# Shaping a minibinder against a Nocardia SRPBCC family protein

The binder covers a mixed surface on an SRPBCC family protein from Nocardia: a helical stretch rich in leucine and methionine, a neighbouring strand, and loops carrying charged and polar groups. The 82-residue minibinder meets it with two helices. All structures and binding effects here are computed, and none has been measured.

Target: MAERSVAVRARVRDLDPDTAFARLRDFPSYAEHAEVVREISLATDADGNQVSSWSVWFRNGLLQWTERDVVDPVTRTLSFEQVTGDLARFDGAWRVSDHDGAVTVHFDAVVDLGIPSLADMLDPLAERTLRTNTTGILRGLFGLGIEFGGPAA

Starting binder: MSIKEMMEEIEKIMFKLLEEREKKLDDYEEEKEDDEDGGELSEEMKEYIEEVLDIVHELLFLYIFLRKMKKKEEEEEEEENQ

Here is the predicted structure of the unmutated complex.
Amino acid sequence: MAERSVAVRARVRDLDPDTAFARLRDFPSYAEHAEVVREISLATDADGNQVSSWSVWFRNGLLQWTERDVVDPVTRTLSFEQVTGDLARFDGAWRVSDHDGAVTVHFDAVVDLGIPSLADMLDPLAERTLRTNTTGILRGLFGLGIEFGGPAA
Amino acid sequence: MSIKEMMEEIEKIMFKLLEEREKKLDDYEEEKEDDEDGGELSEEMKEYIEEVLDIVHELLFLYIFLRKMKKKEEEEEEEENQ
Repeated sequence: MAERSVAVRARVRDLDPDTAFARLRDFPSYAEHAEVVREISLATDADGNQVSSWSVWFRNGLLQWTERDVVDPVTRTLSFEQVTGDLARFDGAWRVSDHDGAVTVHFDAVVDLGIPSLADMLDPLAERTLRTNTTGILRGLFGLGIEFGGPAA
Repeated sequence: MSIKEMMEEIEKIMFKLLEEREKKLDDYEEEKEDDEDGGELSEEMKEYIEEVLDIVHELLFLYIFLRKMKKKEEEEEEEENQ
């Protein structure tokens, strides 16, 4: 199995966790704050689930996918799973935690390009690009008040 | 040439490019280990690395496009059989 796990952690200063989560889940606004995001649009499927469609610059080309999004406001978690799109697998979660006033944004995902013969050489590059793109998105959303790194639960 | 065959050929080309890139990086790092500045890539090597990766990613997007075309053909065949 040629899947890769990507994790990004960032501390957000001077912002309450509910406001941070509201900003994080406002997917269509990403295109205004991050050059790597061309467009995100929202819809609702026949079962009432949120569906988002993403167009994201990935190195020298455009990746596109549609995902199902599930929001749990109690845990401040947005879980997603690709339903259709350019990747073989892309699923994970965005989460906001608050530990004694320390607000942290968490991104955890599994990505699989779906080309097993190339996985050893190509998937680590995809992982790095996803991490770089995610970091860029978070910098755009939260600005100078964000600091990357450090373990946080 | 079928979509499947095109995808297999693109996959082989990407593999070869990535393999050559990794070999070139390994050879370069061995040569630079004897230098006082060790570990830092030259501008020529940086350009090589990026050019190869750009080509690989162009091929990747073509592969993804073909994979989507193949999936559409399979879906159309299923609809005709229903």

Each variant is compared with the reference, the best design so far, which is initially the starting binder. Mutations are always in the binder. Three-letter names refer to target residues unless marked as the binder's.

## Variant 1

The mutations are glutamate 11 to methionine, glutamate 58 to alanine and lysine 68 to isoleucine. Glutamate 11 lies against Ile115 and hydrogen-bonds to Ser117, glutamate 58 grazes Asn60, and lysine 68 forms a salt bridge with Asp86.

Predicted affinity is far lower, and the binder cannot be placed reliably. Losing polar contacts on both helices at once may be responsible.

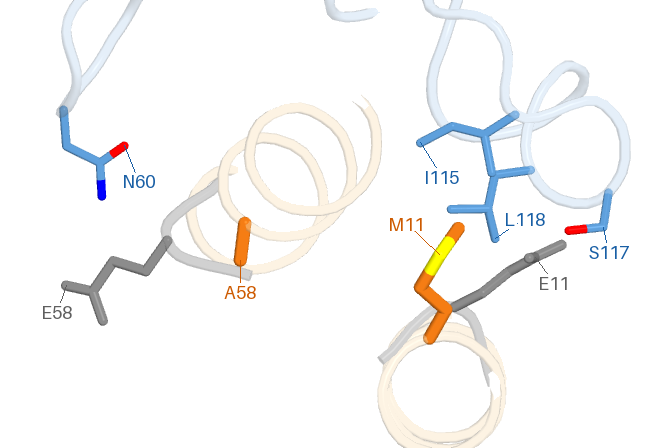
Glutamate 11 to methionine and glutamate 58 to alanine, laid onto the starting pose near Asn60, Ile115 and Ser117, with old side chains gray, new ones orange and target residues blue. Throughout, dashed lines are the polar contacts of just the one model drawn; the description keeps to bonds found in a majority of the models.

## Variant 2

On the second helix, histidine 57 to phenylalanine accompanies glutamate 58 to arginine and phenylalanine 61 to histidine. The old histidine contacts Phe58 and Arg59, the glutamate grazes Asn60, and the phenylalanine covers Phe58, Gly61, Leu62 and Leu63.

The combination is expected to enhance affinity and becomes the reference. The binder's Phe57 additionally reaches Leu122 and Leu125, its His61 hydrogen-bonds to the backbone of Phe58, and its Arg58 makes no lasting contact. Backbone hydrogen bonds to Arg59 and Asn60 are lost, but each ring seems better matched: the nonpolar one to leucines, the polar one to exposed backbone.

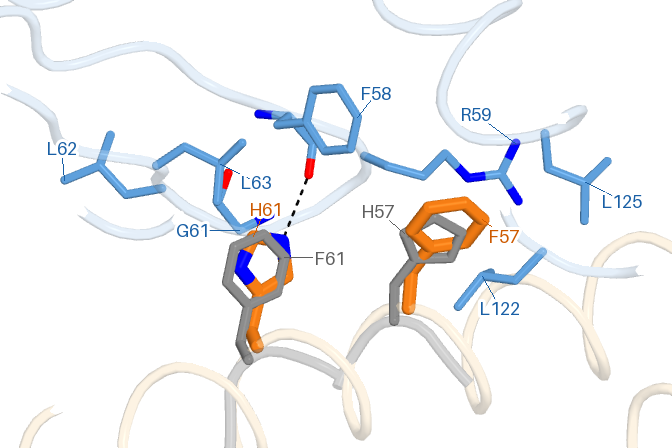
Phenylalanine 61 to histidine and histidine 57 to phenylalanine, with Phe58, Leu62, Leu122 and Leu125.

## Variant 3

This variant makes glutamate 11 to arginine, glutamate 19 to threonine and lysine 68 to arginine. These positions respectively contact Ile115, Ser117 and Leu118, brush Met121, and pair with Asp86.

Predicted affinity is essentially unchanged, so the reference stays. All those contacts survive, including the hydrogen bond to Ser117. Position 11 apparently accepts either charge on a long, hydrogen-bonding side chain.

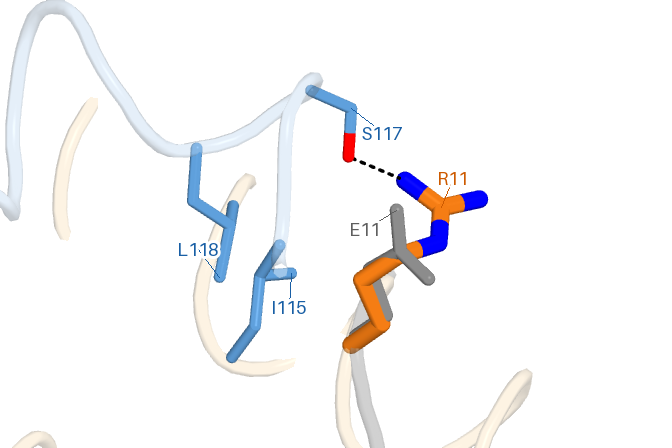
Glutamate 11 to arginine beside Ile115, Ser117 and Leu118.

## Variant 4

Leucine 18 to valine comes with aspartate 54 to asparagine and phenylalanine 57 to asparagine. The leucine touches Met121, the aspartate pairs with Arg59, and the phenylalanine spans Phe58, Arg59, Leu122 and Leu125.

The set is predicted to weaken binding greatly. Valine still meets Met121, but the binder's Asn54 loses the salt bridge, and its Asn57 gives up Phe58 and both leucines while hydrogen-bonding to Asn60. That bond is probably poor compensation for the lost nonpolar surface.

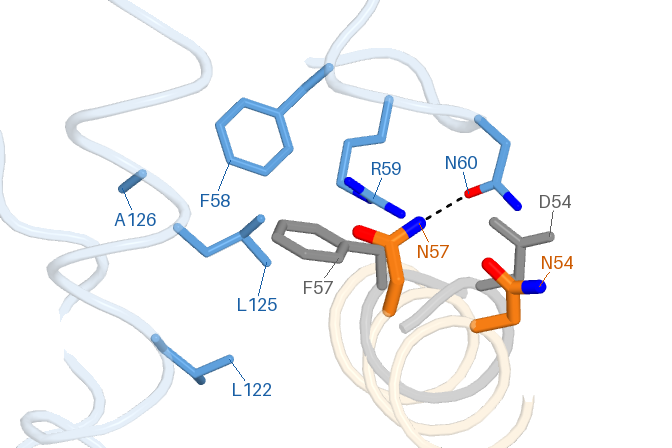
Phenylalanine 57 to asparagine and aspartate 54 to asparagine, with Phe58, Arg59, Asn60 and Leu125.

## Variant 5

Here the mutations are glutamate 19 to glutamine, leucine 53 to methionine and leucine 60 to lysine. Position 19 skims Met121, 53 rests on Arg59 and Leu125, and 60 lightly touches Leu113, Ile115 and Leu122.

A large drop in affinity is predicted. Glutamine changes little, methionine keeps only Leu125, and lysine lies against Leu113. Bringing a charge into these hydrophobic surroundings is a plausible cost.

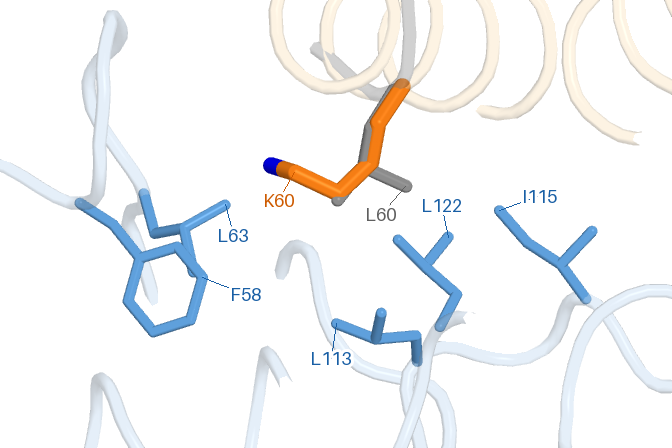
Leucine 60 to lysine among Leu113, Ile115 and Leu122.

## Variant 6

Glutamate 11 to phenylalanine replaces the partner of Ser117, phenylalanine 57 to leucine the ring between Phe58 and Leu125, and histidine 61 to tyrosine the ring bonded to the Phe58 backbone.

Together they are expected to reduce affinity sharply, and no dependable pose emerges. Phenylalanine cannot hydrogen-bond to Ser117 and tyrosine is bulkier than histidine, but the cause remains uncertain.

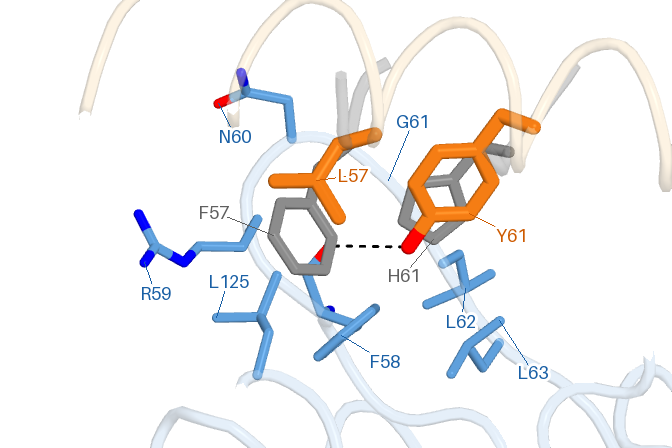
Histidine 61 to tyrosine and phenylalanine 57 to leucine, near Phe58, Gly61, Leu62 and Leu125.

## Variant 7

This variant combines glutamate 11 to leucine, leucine 60 to tyrosine and arginine 67 to threonine. The glutamate bonds to Ser117, the leucine skirts Leu113, Ile115 and Leu122, and the arginine hydrogen-bonds to the backbone of Asp86, Leu113 and Gly114.

Predicted affinity falls steeply. Tyrosine settles against Leu63, Leu113 and Ile115, but the binder's Leu11 keeps only Leu118, threonine loses touch with the target, and the salt bridges to Arg59 disappear. The added packing seems unable to offset so much lost polar contact.

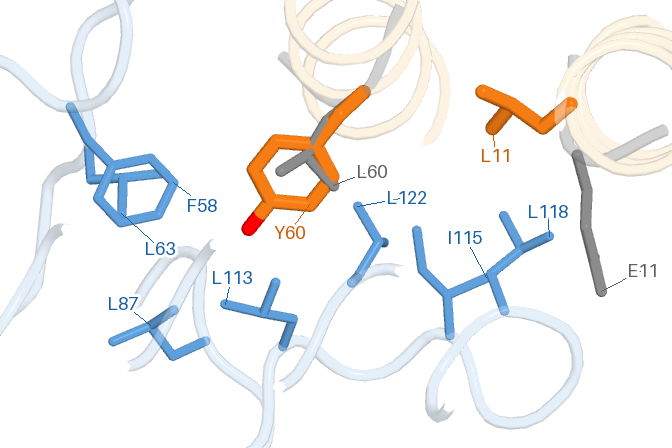
Leucine 60 to tyrosine and glutamate 11 to leucine, with Leu63, Leu113, Ile115 and Leu118.

## Variant 8

Valine 56 to tryptophan joins tyrosine 63 to phenylalanine and arginine 67 to serine. The valine just reaches Leu122, the tyrosine leans on Ile115, and the arginine links the Asp86 and Leu113 loops.

These mutations are predicted to weaken binding severely. Both new rings find the existing partners, although the binder's Phe57 loses Leu122. Serine makes no stable contact and is probably too short to bridge the loops.

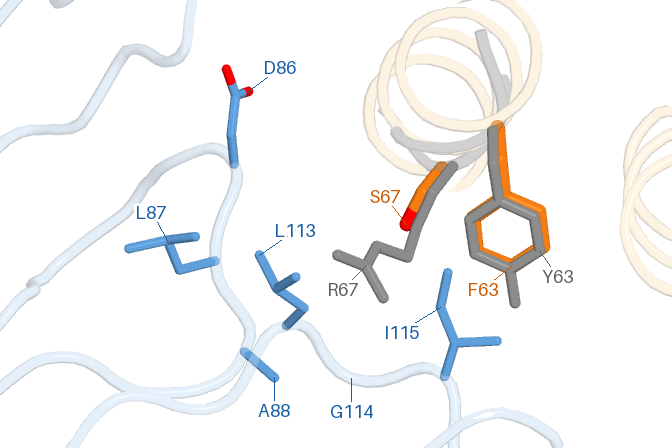
Arginine 67 to serine and tyrosine 63 to phenylalanine, with Asp86, Leu113, Gly114 and Ile115.

## Variant 9

The mutations are phenylalanine 57 to arginine, tyrosine 63 to methionine and arginine 67 to asparagine. They replace the side chains that meet Phe58 and Leu125, Ile115, and the loop backbone, respectively.

Affinity is expected to be much lower, and the binder's placement is unreliable. A charge beside the leucines and a shortened side chain at 67 could each contribute.

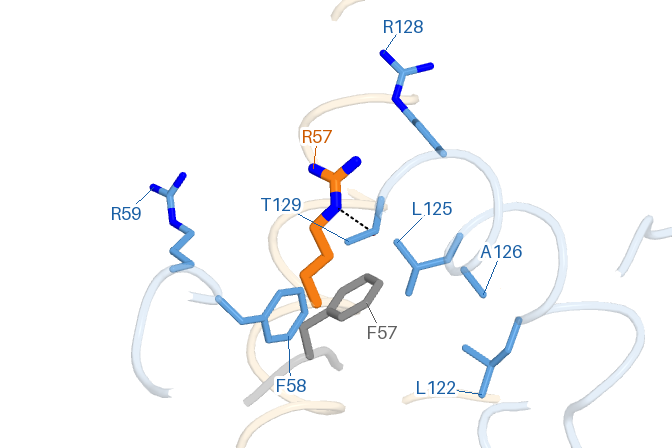
Phenylalanine 57 to arginine near Phe58, Arg59, Leu122 and Leu125.

## Variant 10

Glutamate 19 to lysine, glutamate 50 to leucine and lysine 68 to glutamate all alter charge. The first position brushes Met121, while the others form salt bridges with Arg59 and Asp86.

Predicted affinity holds level, and the reference is retained. The new lysine lies along Met121, leucine makes no lasting contact, and the binder's Glu68 sits near the like-charged Asp86. Its Asp54 also trades the Arg59 salt bridge for a backbone hydrogen bond with Asn60. These ion pairs seem to contribute little, perhaps because water screens them.

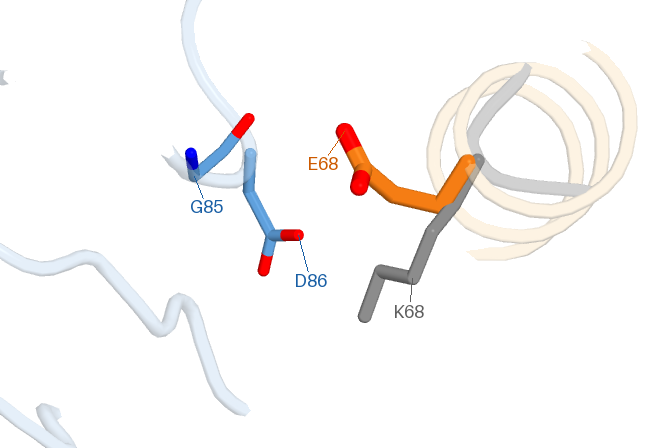
Lysine 68 to glutamate beside Gly85 and Asp86.

## Variant 11

This variant carries glutamate 22 to lysine, aspartate 54 to glutamate and isoleucine 64 to valine. The original residues touch Met121, pair with Arg59 and rest against Asp86, respectively.

No appreciable change in affinity is predicted, and nothing is carried forward. Lysine leaves Met121, glutamate swaps the salt bridge for a backbone hydrogen bond with Asn60, and valine keeps Asp86. Again, the Arg59 pairing looks replaceable.

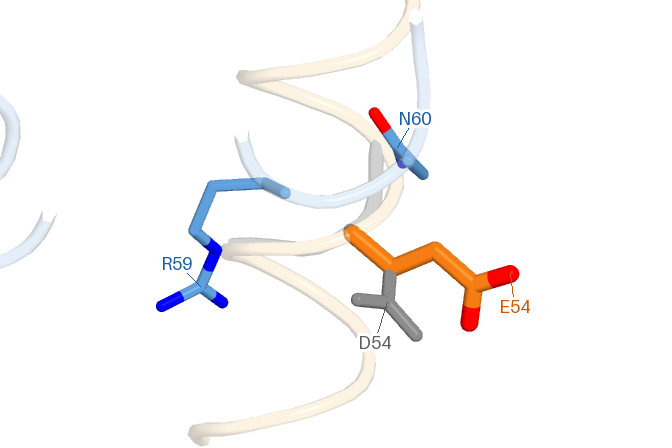
Aspartate 54 to glutamate with Arg59 and Asn60.

## Variant 12

Glutamate 22 to methionine and glutamate 50 to aspartate accompany leucine 60 to lysine. The glutamates meet Met121 and Arg59, and the leucine sits loosely among Leu113, Ile115 and Leu122.

The variant is expected to reduce affinity greatly. Methionine keeps Met121, aspartate hardly reaches Arg59, and lysine again lies on Leu113. Since variant 10 tolerates losing the salt bridge, suspicion falls on the lysine, shared with variant 5.

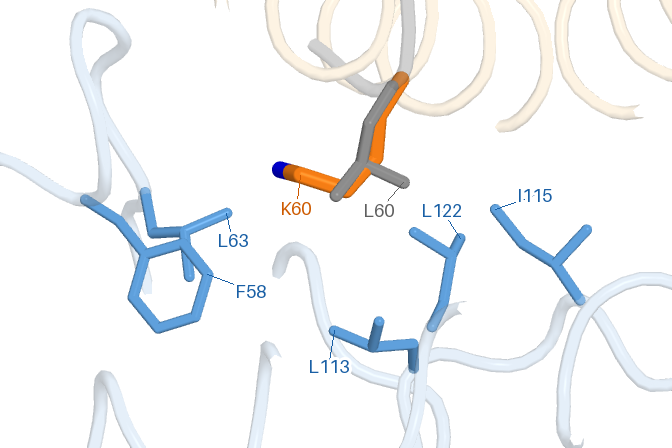
Leucine 60 to lysine near Phe58, Leu113, Ile115 and Leu122.

## Variant 13

The mutations are arginine 21 to histidine, valine 56 to isoleucine and isoleucine 64 to leucine. The arginine grazes Leu125, the valine grazes Leu122, and the isoleucine contacts Asp86.

Predicted affinity is higher, and this becomes the reference. Histidine rests on Leu125, while the other new residues touch the target only lightly. The binder's Met14, Leu18 and Glu19 gain contact with Leu122, Leu118 and Met121, respectively, though its Phe57 loses Leu122. Closer seating of the first helix may explain the gain, which cannot be assigned to one mutation.

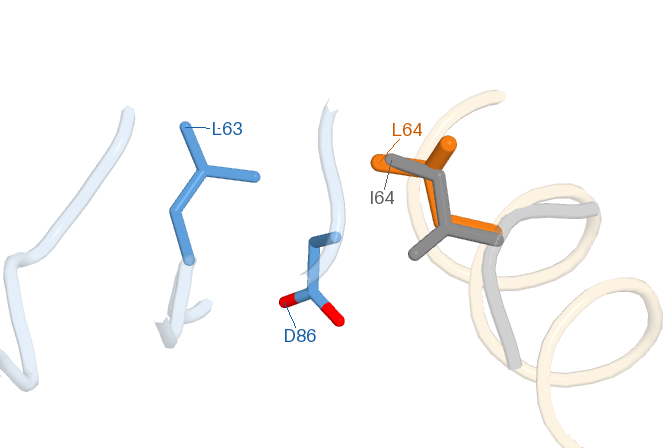
Isoleucine 64 to leucine beside Leu63 and Asp86.

## Variant 14

Phenylalanine 15 to methionine comes with leucine 18 to tyrosine and glutamate 50 to tryptophan. The first two share Leu118 and Met121, with the leucine also reaching Leu122, and the glutamate pairs with Arg59.

The combination is predicted to weaken binding substantially. Methionine keeps only Leu118, tyrosine keeps only Met121, and tryptophan lies against Arg59. Neighbouring first-helix contacts also vanish, suggesting that this face depends on shape as well as hydrophobicity.

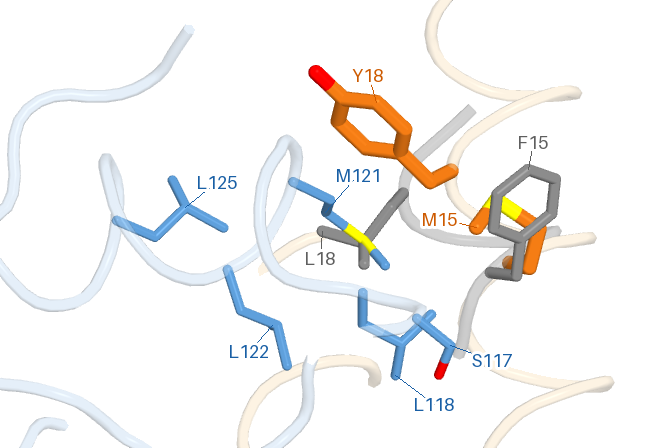
Leucine 18 to tyrosine and phenylalanine 15 to methionine, with Leu118, Met121 and Leu122.

## Variant 15

Here glutamate 22 to glutamine joins phenylalanine 57 to methionine and arginine 67 to asparagine. The old residues contact Met121, the patch of Phe58, Arg59 and Leu125, and the loop backbone, respectively.

Predicted affinity is much lower. Glutamine and asparagine make no persistent contact, and methionine loses Leu125. Variant 11 tolerates losing the contact at 22, so positions 57 and 67 are the likelier causes.

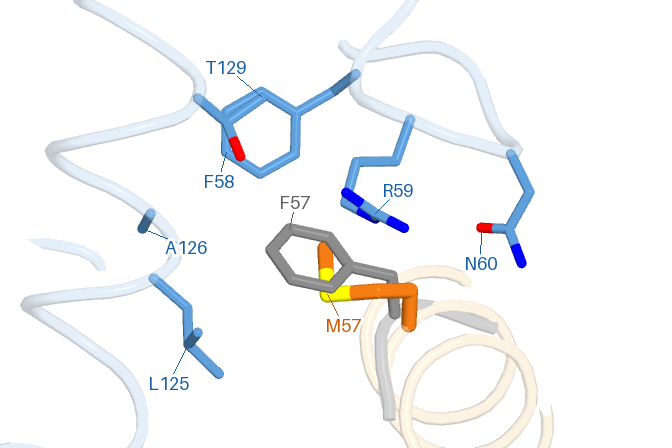
Phenylalanine 57 to methionine with Phe58, Arg59 and Leu125.

## Variant 16

The first helix receives glutamate 11 to tyrosine, glutamate 19 to methionine and glutamate 22 to aspartate. Position 11 contacts Ile115, Ser117 and Leu118, and the others touch Met121.

This is expected to reduce affinity. Tyrosine preserves the Ser117 hydrogen bond but loses Ile115, both Met121 contacts persist, and the binder's Met14 loses Leu122. The ring may fit less well than a flexible chain, though the contacts do not settle it.

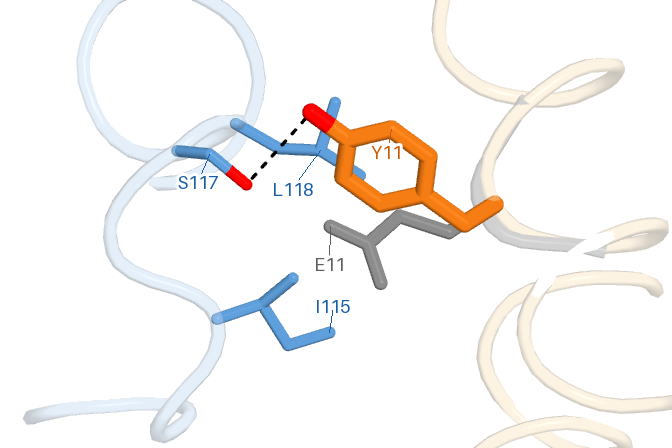
Glutamate 11 to tyrosine beside Ile115, Ser117 and Leu118.

## Variant 17

The mutations are phenylalanine 57 to threonine, arginine 58 to tyrosine and histidine 61 to phenylalanine. The phenylalanine spans Phe58, Arg59 and Leu125, the arginine grazes Asn60, and the histidine now bonds to the backbone of Phe58, Gly61 and Leu62.

A large loss of affinity is predicted. Tyrosine hydrogen-bonds to Asn60, but threonine loses Phe58 and Leu125, and the binder's Phe61 covers the strand without bonding to it. The likely advantages of variant 2 are both gone.

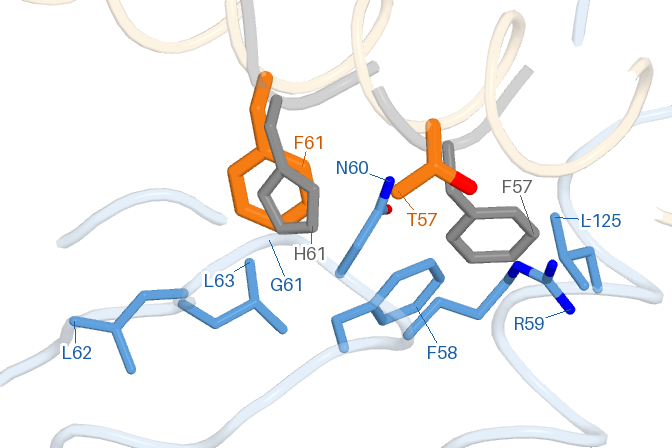
Histidine 61 to phenylalanine and phenylalanine 57 to threonine, with Phe58, Gly61, Leu62 and Leu125.

## Variant 18

Leucine 18 to isoleucine accompanies leucine 60 to arginine and leucine 64 to isoleucine. The first contacts Leu118, Met121 and Leu122, the second skims Phe58, Ile115 and Leu122, and the third brushes Leu63 and Asp86.

Predicted affinity is far lower. The binder's Ile18 trades Leu118 for Leu125, its Ile64 touches only lightly, and arginine bonds to the backbone of Asp86 and Leu113. Those bonds may not repay placing a charge among nonpolar residues, and several first-helix contacts also slip.

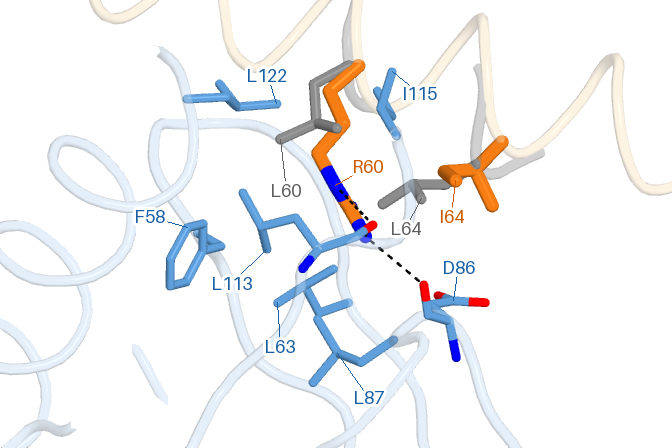
Leucine 60 to arginine and leucine 64 to isoleucine, with Leu63, Asp86, Leu113 and Ile115.

## Variant 19

This variant makes glutamate 11 to aspartate, phenylalanine 15 to glutamate and leucine 60 to glutamine. The glutamate meets Ile115, Ser117 and Leu118, the phenylalanine covers Leu118 and Met121, and the leucine skims Phe58, Ile115 and Leu122.

The set is predicted to weaken binding greatly. Aspartate keeps only the Ser117 hydrogen bond, the new glutamate merely grazes Ser117, and glutamine lies against Ile115 and Leu118. Shorter or more polar side chains probably cover this hydrophobic surface poorly.

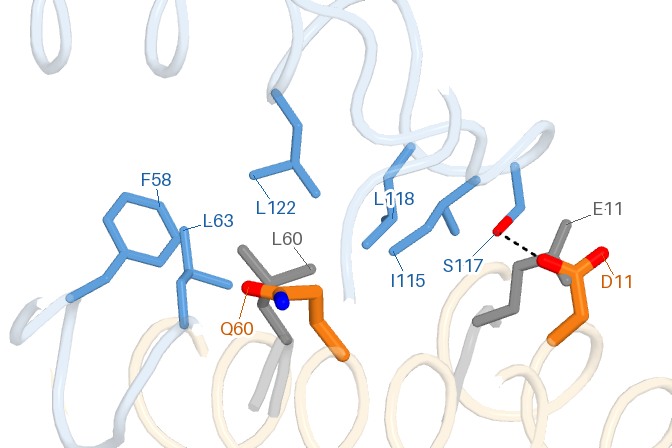
Glutamate 11 to aspartate and leucine 60 to glutamine, with Ile115, Ser117, Leu118 and Leu122.

## What the target wants from a binder

The best design is variant 13, which also carries the mutations of variant 2. Its interface is confidently modelled, and its predicted affinity is higher than the starting binder's.

Final binder: MSIKEMMEEIEKIMFKLLEEHEKKLDDYEEEKEDDEDGGELSEEMKEYIEEVLDIIFRLLHLYLFLRKMKKKEEEEEEEENQ

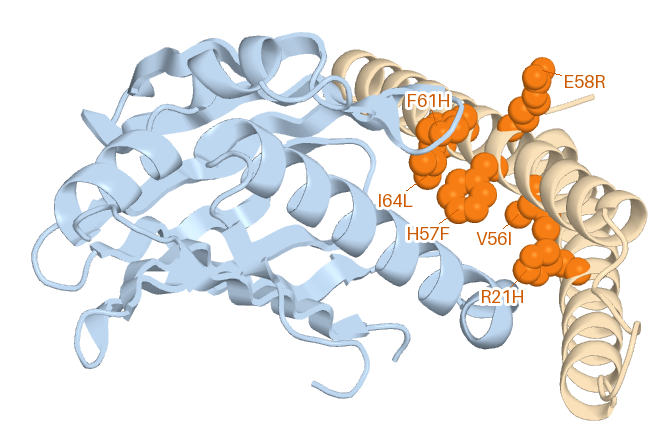
The final complex, with the target pale blue, the binder pale orange and side chains that differ from the start as orange spheres.

Mutations always come in groups, so individual preferences are inferences. On the first helix, the predictions favor the binder's Met14, Phe15 and Leu18 against the target's Leu118, Met121 and Leu122, with histidine at 21 beside Leu125. Position 11 suits a long, flexible side chain, glutamate or arginine, that both packs and hydrogen-bonds to Ser117.

On the second helix, they favor phenylalanine at 57 between Phe58 and Leu125, histidine at 61 bonding to the strand backbone, and arginine at 67 bridging the loops. Leucine is preferred at 60 despite its light contacts. The binder's charges at 19, 22, 50 and 68 look more negotiable.

The predictions argue against polar or charged residues at 15 and 60, losing the ring at 57, shortening 67, and purely hydrophobic residues at 11. New hydrogen bonds or larger rings do not appear to make up for disturbing these positions.